The target was a fluoroacetyl-CoA-specific thioesterase-like domain-containing protein from Thermotogota, with this sequence: MKLEELNGRSFSALLETEDPELLWKERPDIEGLNLLSTSGIQKLLLIASREILSPFESESEVFVVTFIQLEHKDVALVKRYVNLEFTTTVNGRNVIFEGTVEQGHSVVAEFKLIRRKISLESIGRKLSEKA

The starting design was a 75-residue minibinder: NPVVTMKRKAKMVRHDNKPVRDKNGEIRYILIIKSWFKDGKIEEQRLYKDLLTKAQATKNRKRIMREVTEQLNAM

Computed backbone of the complex, before any changes:
Amino acid sequence: MKLEELNGRSFSALLETEDPELLWKERPDIEGLNLLSTSGIQKLLLIASREILSPFESESEVFVVTFIQLEHKDVALVKRYVNLEFTTTVNGRNVIFEGTVEQGHSVVAEFKLIRRKISLESIGRKLSEKA
Amino acid sequence: NPVVTMKRKAKMVRHDNKPVRDKNGEIRYILIIKSWFKDGKIEEQRLYKDLLTKAQATKNRKRIMREVTEQLNAM
């Protein structure tokens, strides 16, 4: 299984929204609307991108998020699935996810997310530098 | 038309059109559903026996995901 096989491919991914941390609840009157928060959308993007890339990780290498851009355009309900429609571009150690978050017929958000493959050894060196 | 029936709730369901080459060397597509469940089980299934054109695969992706969404939301 090769990472480069993701380059230029298109995917649809459905994600459950049962996690109570996804709920928009900045005020008591808002909480009853059962709406997916902007931070909840970001969490779902992290979940989906991680699951797609986890087969390409190893004991020594992981893919970390280095960029998120999100335009929150419409409402979505928690406890209803959301759909991600996206393409992946592979450029060396970088994997670029670009697409939309949808629920029903609405485009809830547009996004770009980049994960970069890095070594755990390089993280260890950066941590030593902070000591 | 490819049909999918979800038997239980999934944490995540991915549909993609996997490219392959046919006997003439032309790019065709296989329809695949991959499901991640809360118990950590991952299942993958091919939805249709025939190889599809890019247009056929694209059209089926939208319908399949709509049907899967409706089934999952009804559980």

The site centred on a target strand running from Arg9 to Leu15. The binder's first strand paired with it, backbone to backbone, and reached across to Ala48, Glu51 and Ile52 on a target helix. The binder's helix lay over the target's Ser12, Leu14 and Tyr81, while the target's Arg9, Glu16, Glu18 and Glu85 offered salt bridges. All structures and binding outcomes here came from computation, and none was measured. Each variant was built on, and compared with, the best design so far, which we will call the reference.

The first variant combined N17D and M65Y, and it underperformed in silico. Position 17 only grazed the target's Arg9 either way. On the binder's helix, Met65 had rested on the target's Ser12 and Leu14, whereas tyrosine met Leu14 and Asn83. A backbone hydrogen bond to the target's Ser12 and the salt bridge to its Glu85 also vanished, so the ring may have crowded the interface, though either mutation could have been responsible.

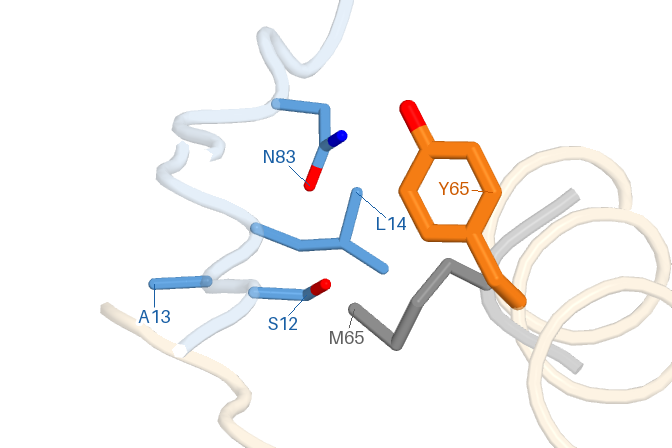
M65Y is shown with the old side chain gray, the new one orange, and the target's Ser12, Ala13, Leu14 and Asn83 blue. Dashes in these pictures mark polar contacts in a single prediction; the description keeps to bonds found in a majority of the models.

Together, A10I and H15L were predicted to be harmless but no help. Isoleucine in the binder's loop added a contact with the target's Tyr81, and leucine in the strand kept histidine's backbone bond to the target's Ser12. Losses elsewhere, including the salt bridge to the target's Glu18, may have offset any gain.

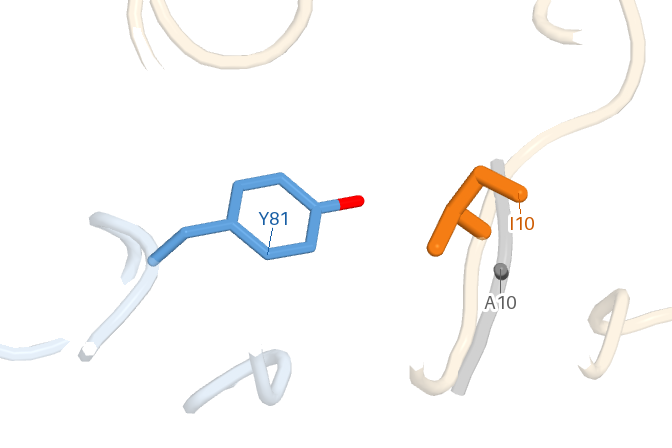
A10I is shown beside the target's Tyr81.

With A10V and L72W, the design was expected to be a far weaker binder. The binder's Ala10 and helical Leu72 had both met the target's Tyr81, but this variant could not be placed reliably, so its contacts are unknown. Since position 10 had accepted isoleucine, the bulky tryptophan was the likelier culprit, although it was not tested alone.

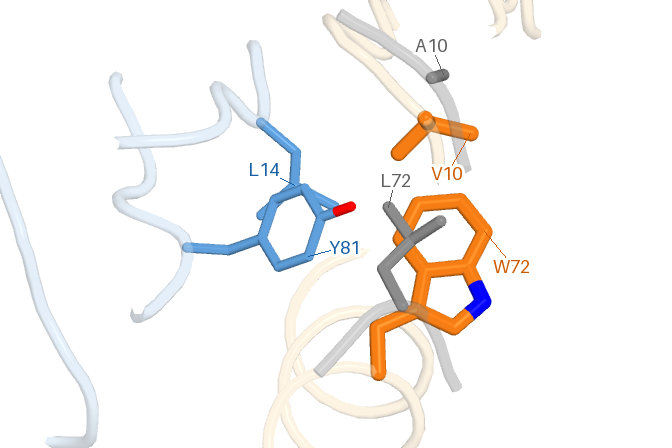
L72W and A10V appear with the target's Leu14 and Tyr81.

T5E and R28K left predicted binding about the same. These binder positions, in a loop and the second strand respectively, had no lasting contact with the target before or after.

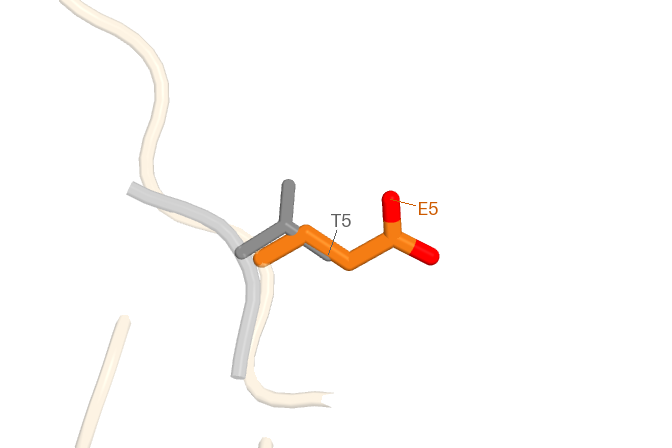
T5E is shown with no target residue near enough to draw.

The pair M12W and D16N was predicted to diminish binding sharply. The binder's Met12 had nestled among the target's Leu15, Ala48 and Glu51; tryptophan touched Leu15 and Ile47, and the binder's Trp36 lost its hydrogen bond to Glu51. Asparagine, being neutral, gave up the salt bridge to the target's Arg9. Plausibly, a rigid ring fitted poorly where flexible methionine had lain.

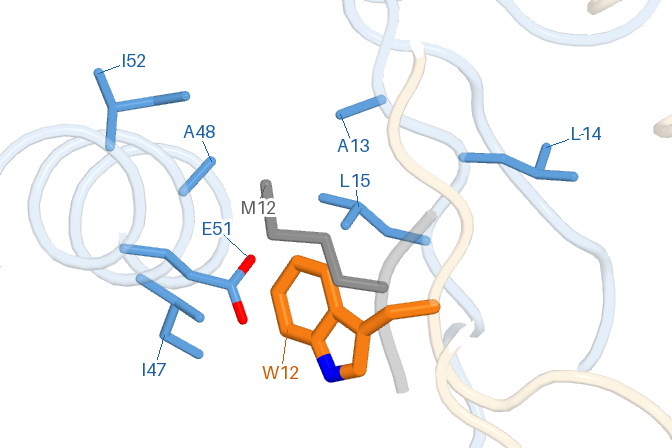
M12W is drawn among target residues including Leu15, Ile47, Ala48 and Glu51.

A variant carrying R14I and D16S outperformed the reference in silico. In the binder's first strand, Arg14 had leaned on the target's Phe11 and Ile52; isoleucine settled against Ala13 and Ile52, a nonpolar patch that probably suited it better than a charged residue. Serine replaced the salt bridge to the target's Arg9 with a hydrogen bond. Both mutations were carried forward into the new reference.

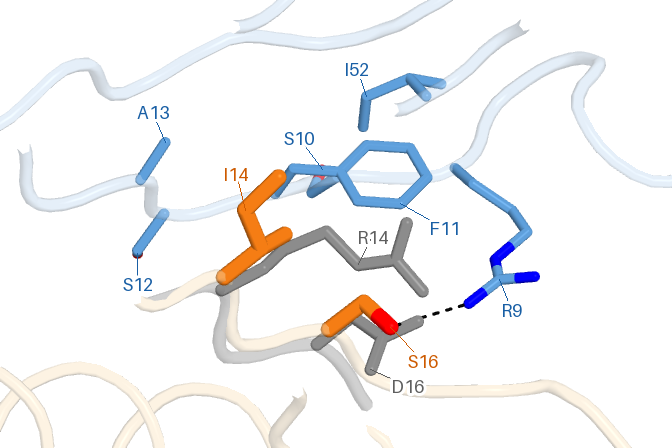
R14I and D16S appear with target residues including Arg9, Phe11, Ala13 and Ile52.

Next came K11N with M12H, predicted to be very harmful. Asparagine preserved lysine's contacts with the target's Glu16. Histidine gained a hydrogen bond to the target's Glu51 but lost methionine's contact with Ala48. Both replacements of the binder's Met12 had now accompanied large setbacks, suggesting a preference for a flexible, nonpolar chain, although neither was made alone.

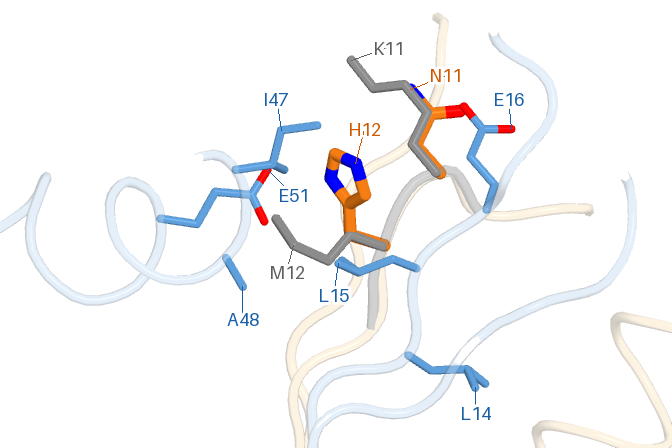
M12H and K11N are shown near the target's Leu15, Glu16, Ile47, Ala48 and Glu51.

S16D, which restored the original aspartate, was predicted to be harmless. The salt bridge to the target's Arg9 returned in place of the hydrogen bond, without evident benefit, so serine stayed. Because this variant differed from the start only by R14I, it pointed to that mutation as the source of the earlier gain.

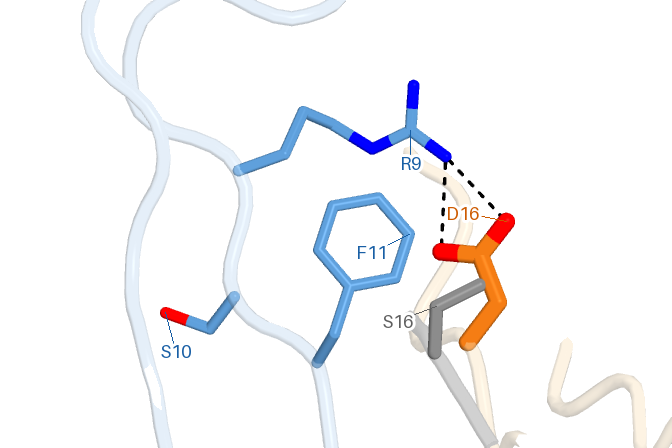
S16D appears beside the target's Arg9, Ser10 and Phe11.

I14L and K18L performed on a par with the reference in silico. Leucine at binder position 14 covered the target's Ala13 and Ile52, as isoleucine had, and also reached Phe11. Position 18 still only brushed the target's Arg9. Either aliphatic residue seemed to satisfy the nonpolar patch.

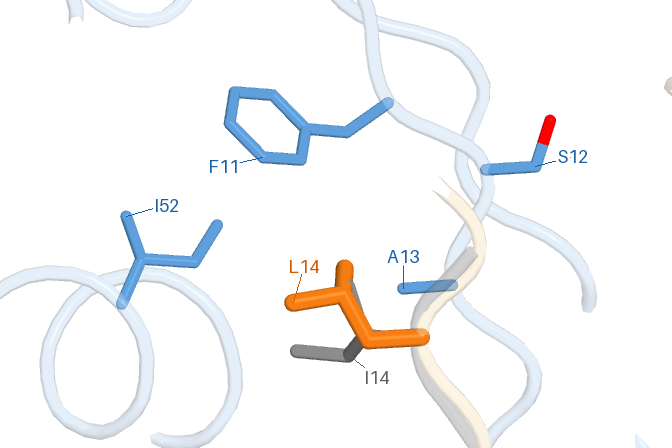
I14L is drawn with the target's Phe11, Ser12, Ala13 and Ile52.

Two swaps of lysine for arginine, K18R and K38R, were expected to give an equally strong binder. Both conserved the charge: binder position 38, in a loop, kept its salt bridge to the target's Glu16, and position 18 remained at the fringe of the target's Arg9.

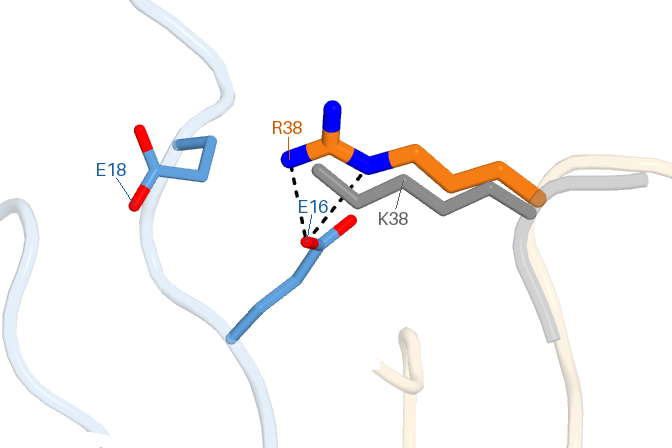
K38R is shown with the target's Glu16 and Glu18.

N17Q made no appreciable difference to predicted binding. Asparagine had skimmed the target's Arg9 and Ser10, and the longer glutamine skimmed only Arg9, so this strand side chain appeared to contribute little.

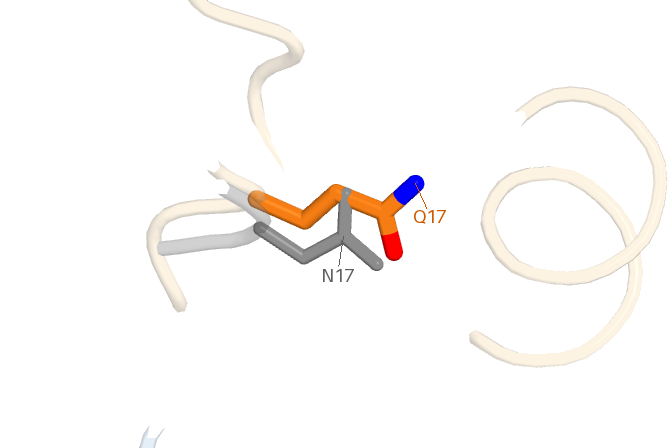
N17Q appears without any target residue close enough to draw.

H15I was predicted to boost binding, and it joined the reference. Position 15 kept its backbone bond to the target's Ser12, and the gains came nearby: the binder's Asn17 formed a backbone bond with the target's Ser10, and the binder's Arg61 settled onto Ser10 and Phe11. Beta-branched residues favor strands, so isoleucine may have steadied and extended the pairing. That would fit the lack of gain from leucine, though H15L had come with another mutation on an earlier reference.

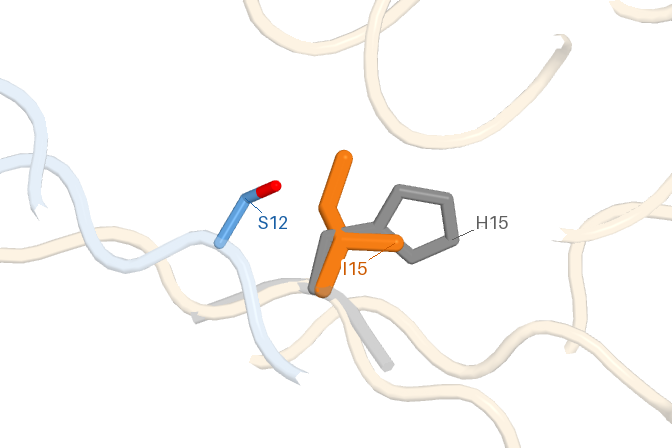
H15I is shown beside the target's Ser12.

The loop mutation K9R was neutral in silico. Lysine had hardly reached the target's Tyr81, while arginine lay against it and formed a salt bridge with the target's Glu18. The added contacts did not explain the unchanged outcome.

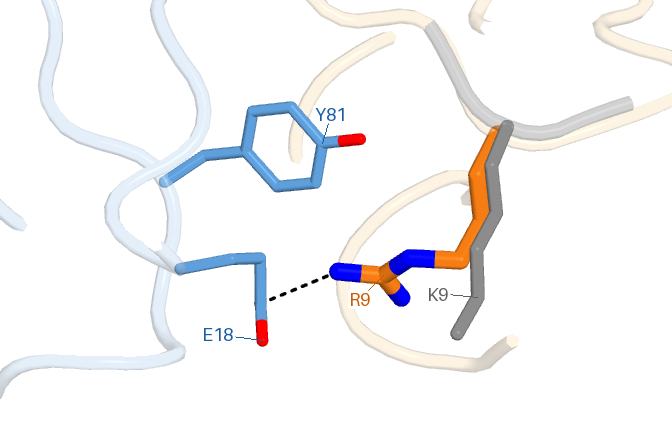
K9R is drawn with the target's Glu18 and Tyr81.

Combining K11G with R61H was predicted to diminish binding. Glycine kept the backbone bond to the target's Glu16 but lost lysine's side-chain contact. From the binder's helix, Arg61 had stretched across the target's Ser10, Phe11 and Ser12 and bridged to Glu85; histidine retained only the hydrogen bond to Ser12. Either that shorter reach or a strand loosened by glycine could have accounted for the decline.

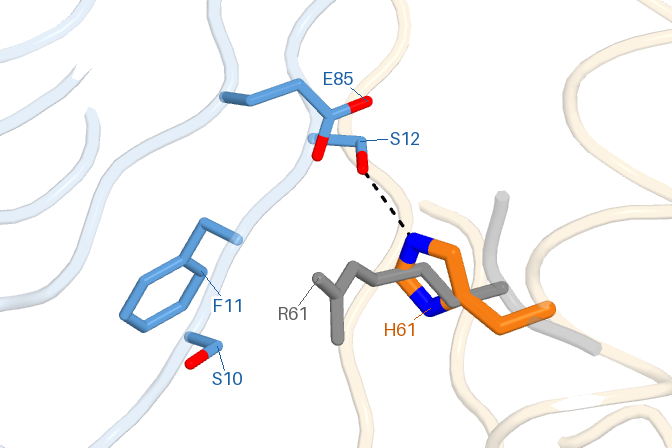
R61H appears with the target's Ser10, Phe11, Ser12 and Glu85.

The variant with K11Y and R61M underperformed in silico. Tyrosine maintained lysine's contacts with the target's Glu16. Methionine still touched the target's Ser10 and Phe11, but lacked arginine's hydrogen bond to Ser12 and salt bridge to Glu85, hinting that nonpolar contact alone was insufficient here.

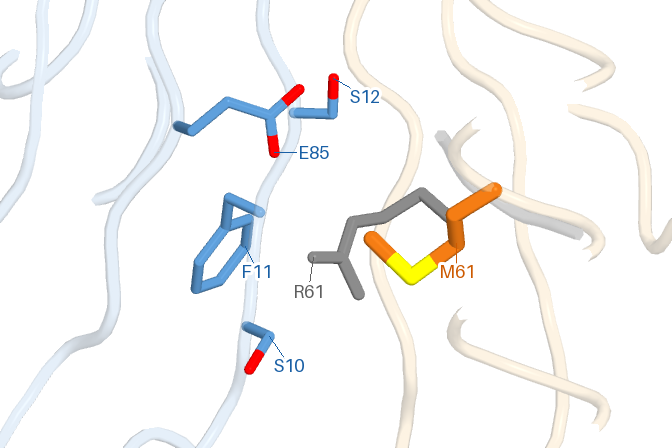
R61M is shown with the target's Ser10, Phe11, Ser12 and Glu85.

On its own, K18V was predicted to be harmless. Valine lay against the target's Arg9, as lysine did in this reference. The binder's Ser16 lost its hydrogen bond to that arginine at no apparent cost.

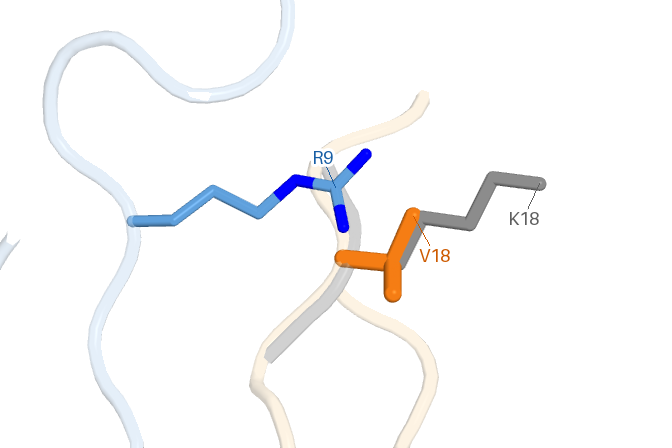
K18V appears next to the target's Arg9.

K18M and R61S were expected to yield a weaker binder. Methionine drew back from the target's Arg9, and serine scarcely reached the target's Ser12, forfeiting the network that the binder's Arg61 had made. Given the tolerance of position 18, the loss probably came from position 61.

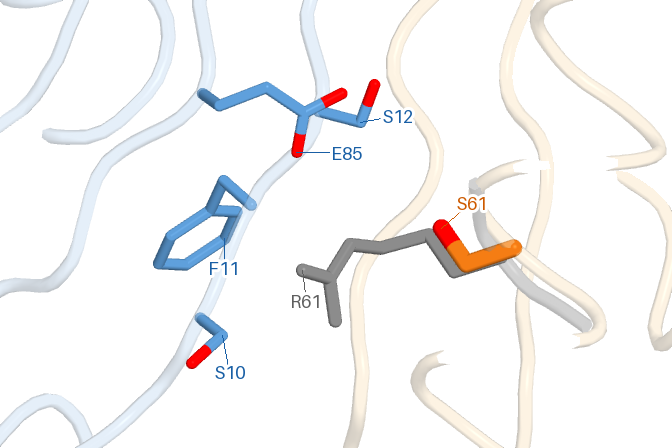
R61S is drawn with the target's Ser10, Phe11, Ser12 and Glu85.

A10T paired with R61L was predicted to be harmful. Threonine kept alanine's backbone hydrogen bond to the target's Tyr81, while leucine touched only the target's Ser12 and could not bridge to Glu85. Every replacement of the binder's Arg61 had lost that bridge and fared worse, which implicated the arginine, even though each came with a second mutation.

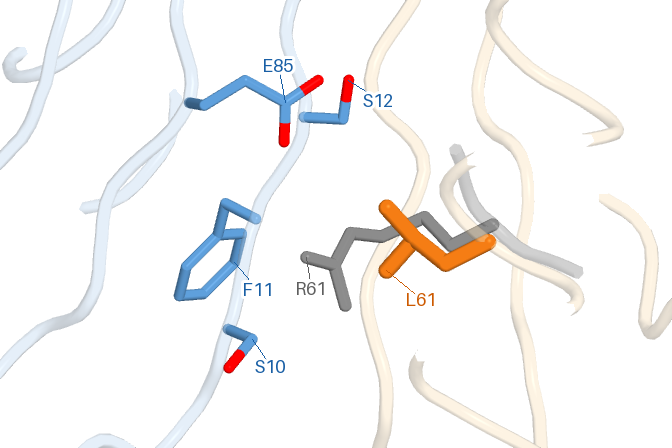
R61L appears with the target's Ser10, Phe11, Ser12 and Glu85.

The best design overall carried R14I, H15I and D16S. It far outperformed the start in silico, and its interface was predicted with confidence.

Its sequence was: NPVVTMKRKAKMVIISNKPVRDKNGEIRYILIIKSWFKDGKIEEQRLYKDLLTKAQATKNRKRIMREVTEQLNAM

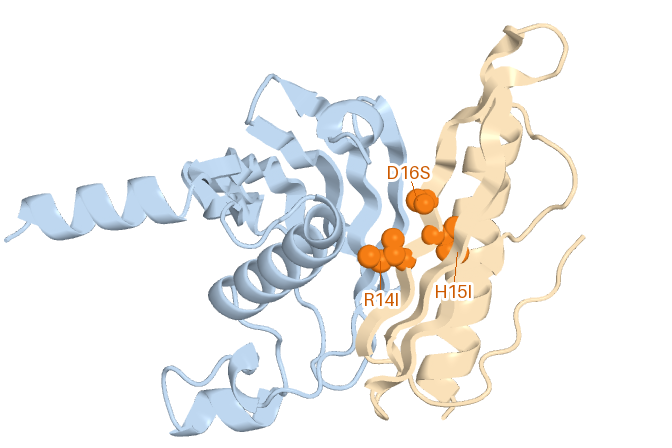
The whole final complex is shown with the target pale blue, the binder pale orange, and side chains that differ from the start as orange spheres.

So what did this target want from a binder? The predictions favored a strand whose backbone, at positions 11, 13, 15 and 17, paired with the target's Glu16, Leu14, Ser12 and Ser10. Along that binder strand they favored flexible methionine at 12, isoleucine or leucine at 14 against the target's Ala13 and Ile52, and isoleucine at 15, with either serine or aspartate at 16. On the binder's helix they favored Arg61, long enough to lie across the target strand and charged to meet the target's Glu85. The best design also kept its own Met65 and Leu72 against the target's Leu14 and Tyr81, and its Trp36, never varied, against the target's Glu51.

The predictions argued against replacing the binder's Arg61 or placing rings at binder positions 12, 65 and 72, though those warnings all rested on paired mutations. Binder positions 9, 17, 18 and 38 tolerated the changes tried, and extra salt bridges to the target's Arg9 or Glu18 brought no clear benefit. The predicted gains came from nonpolar, strand-favoring side chains in the middle of the paired strand.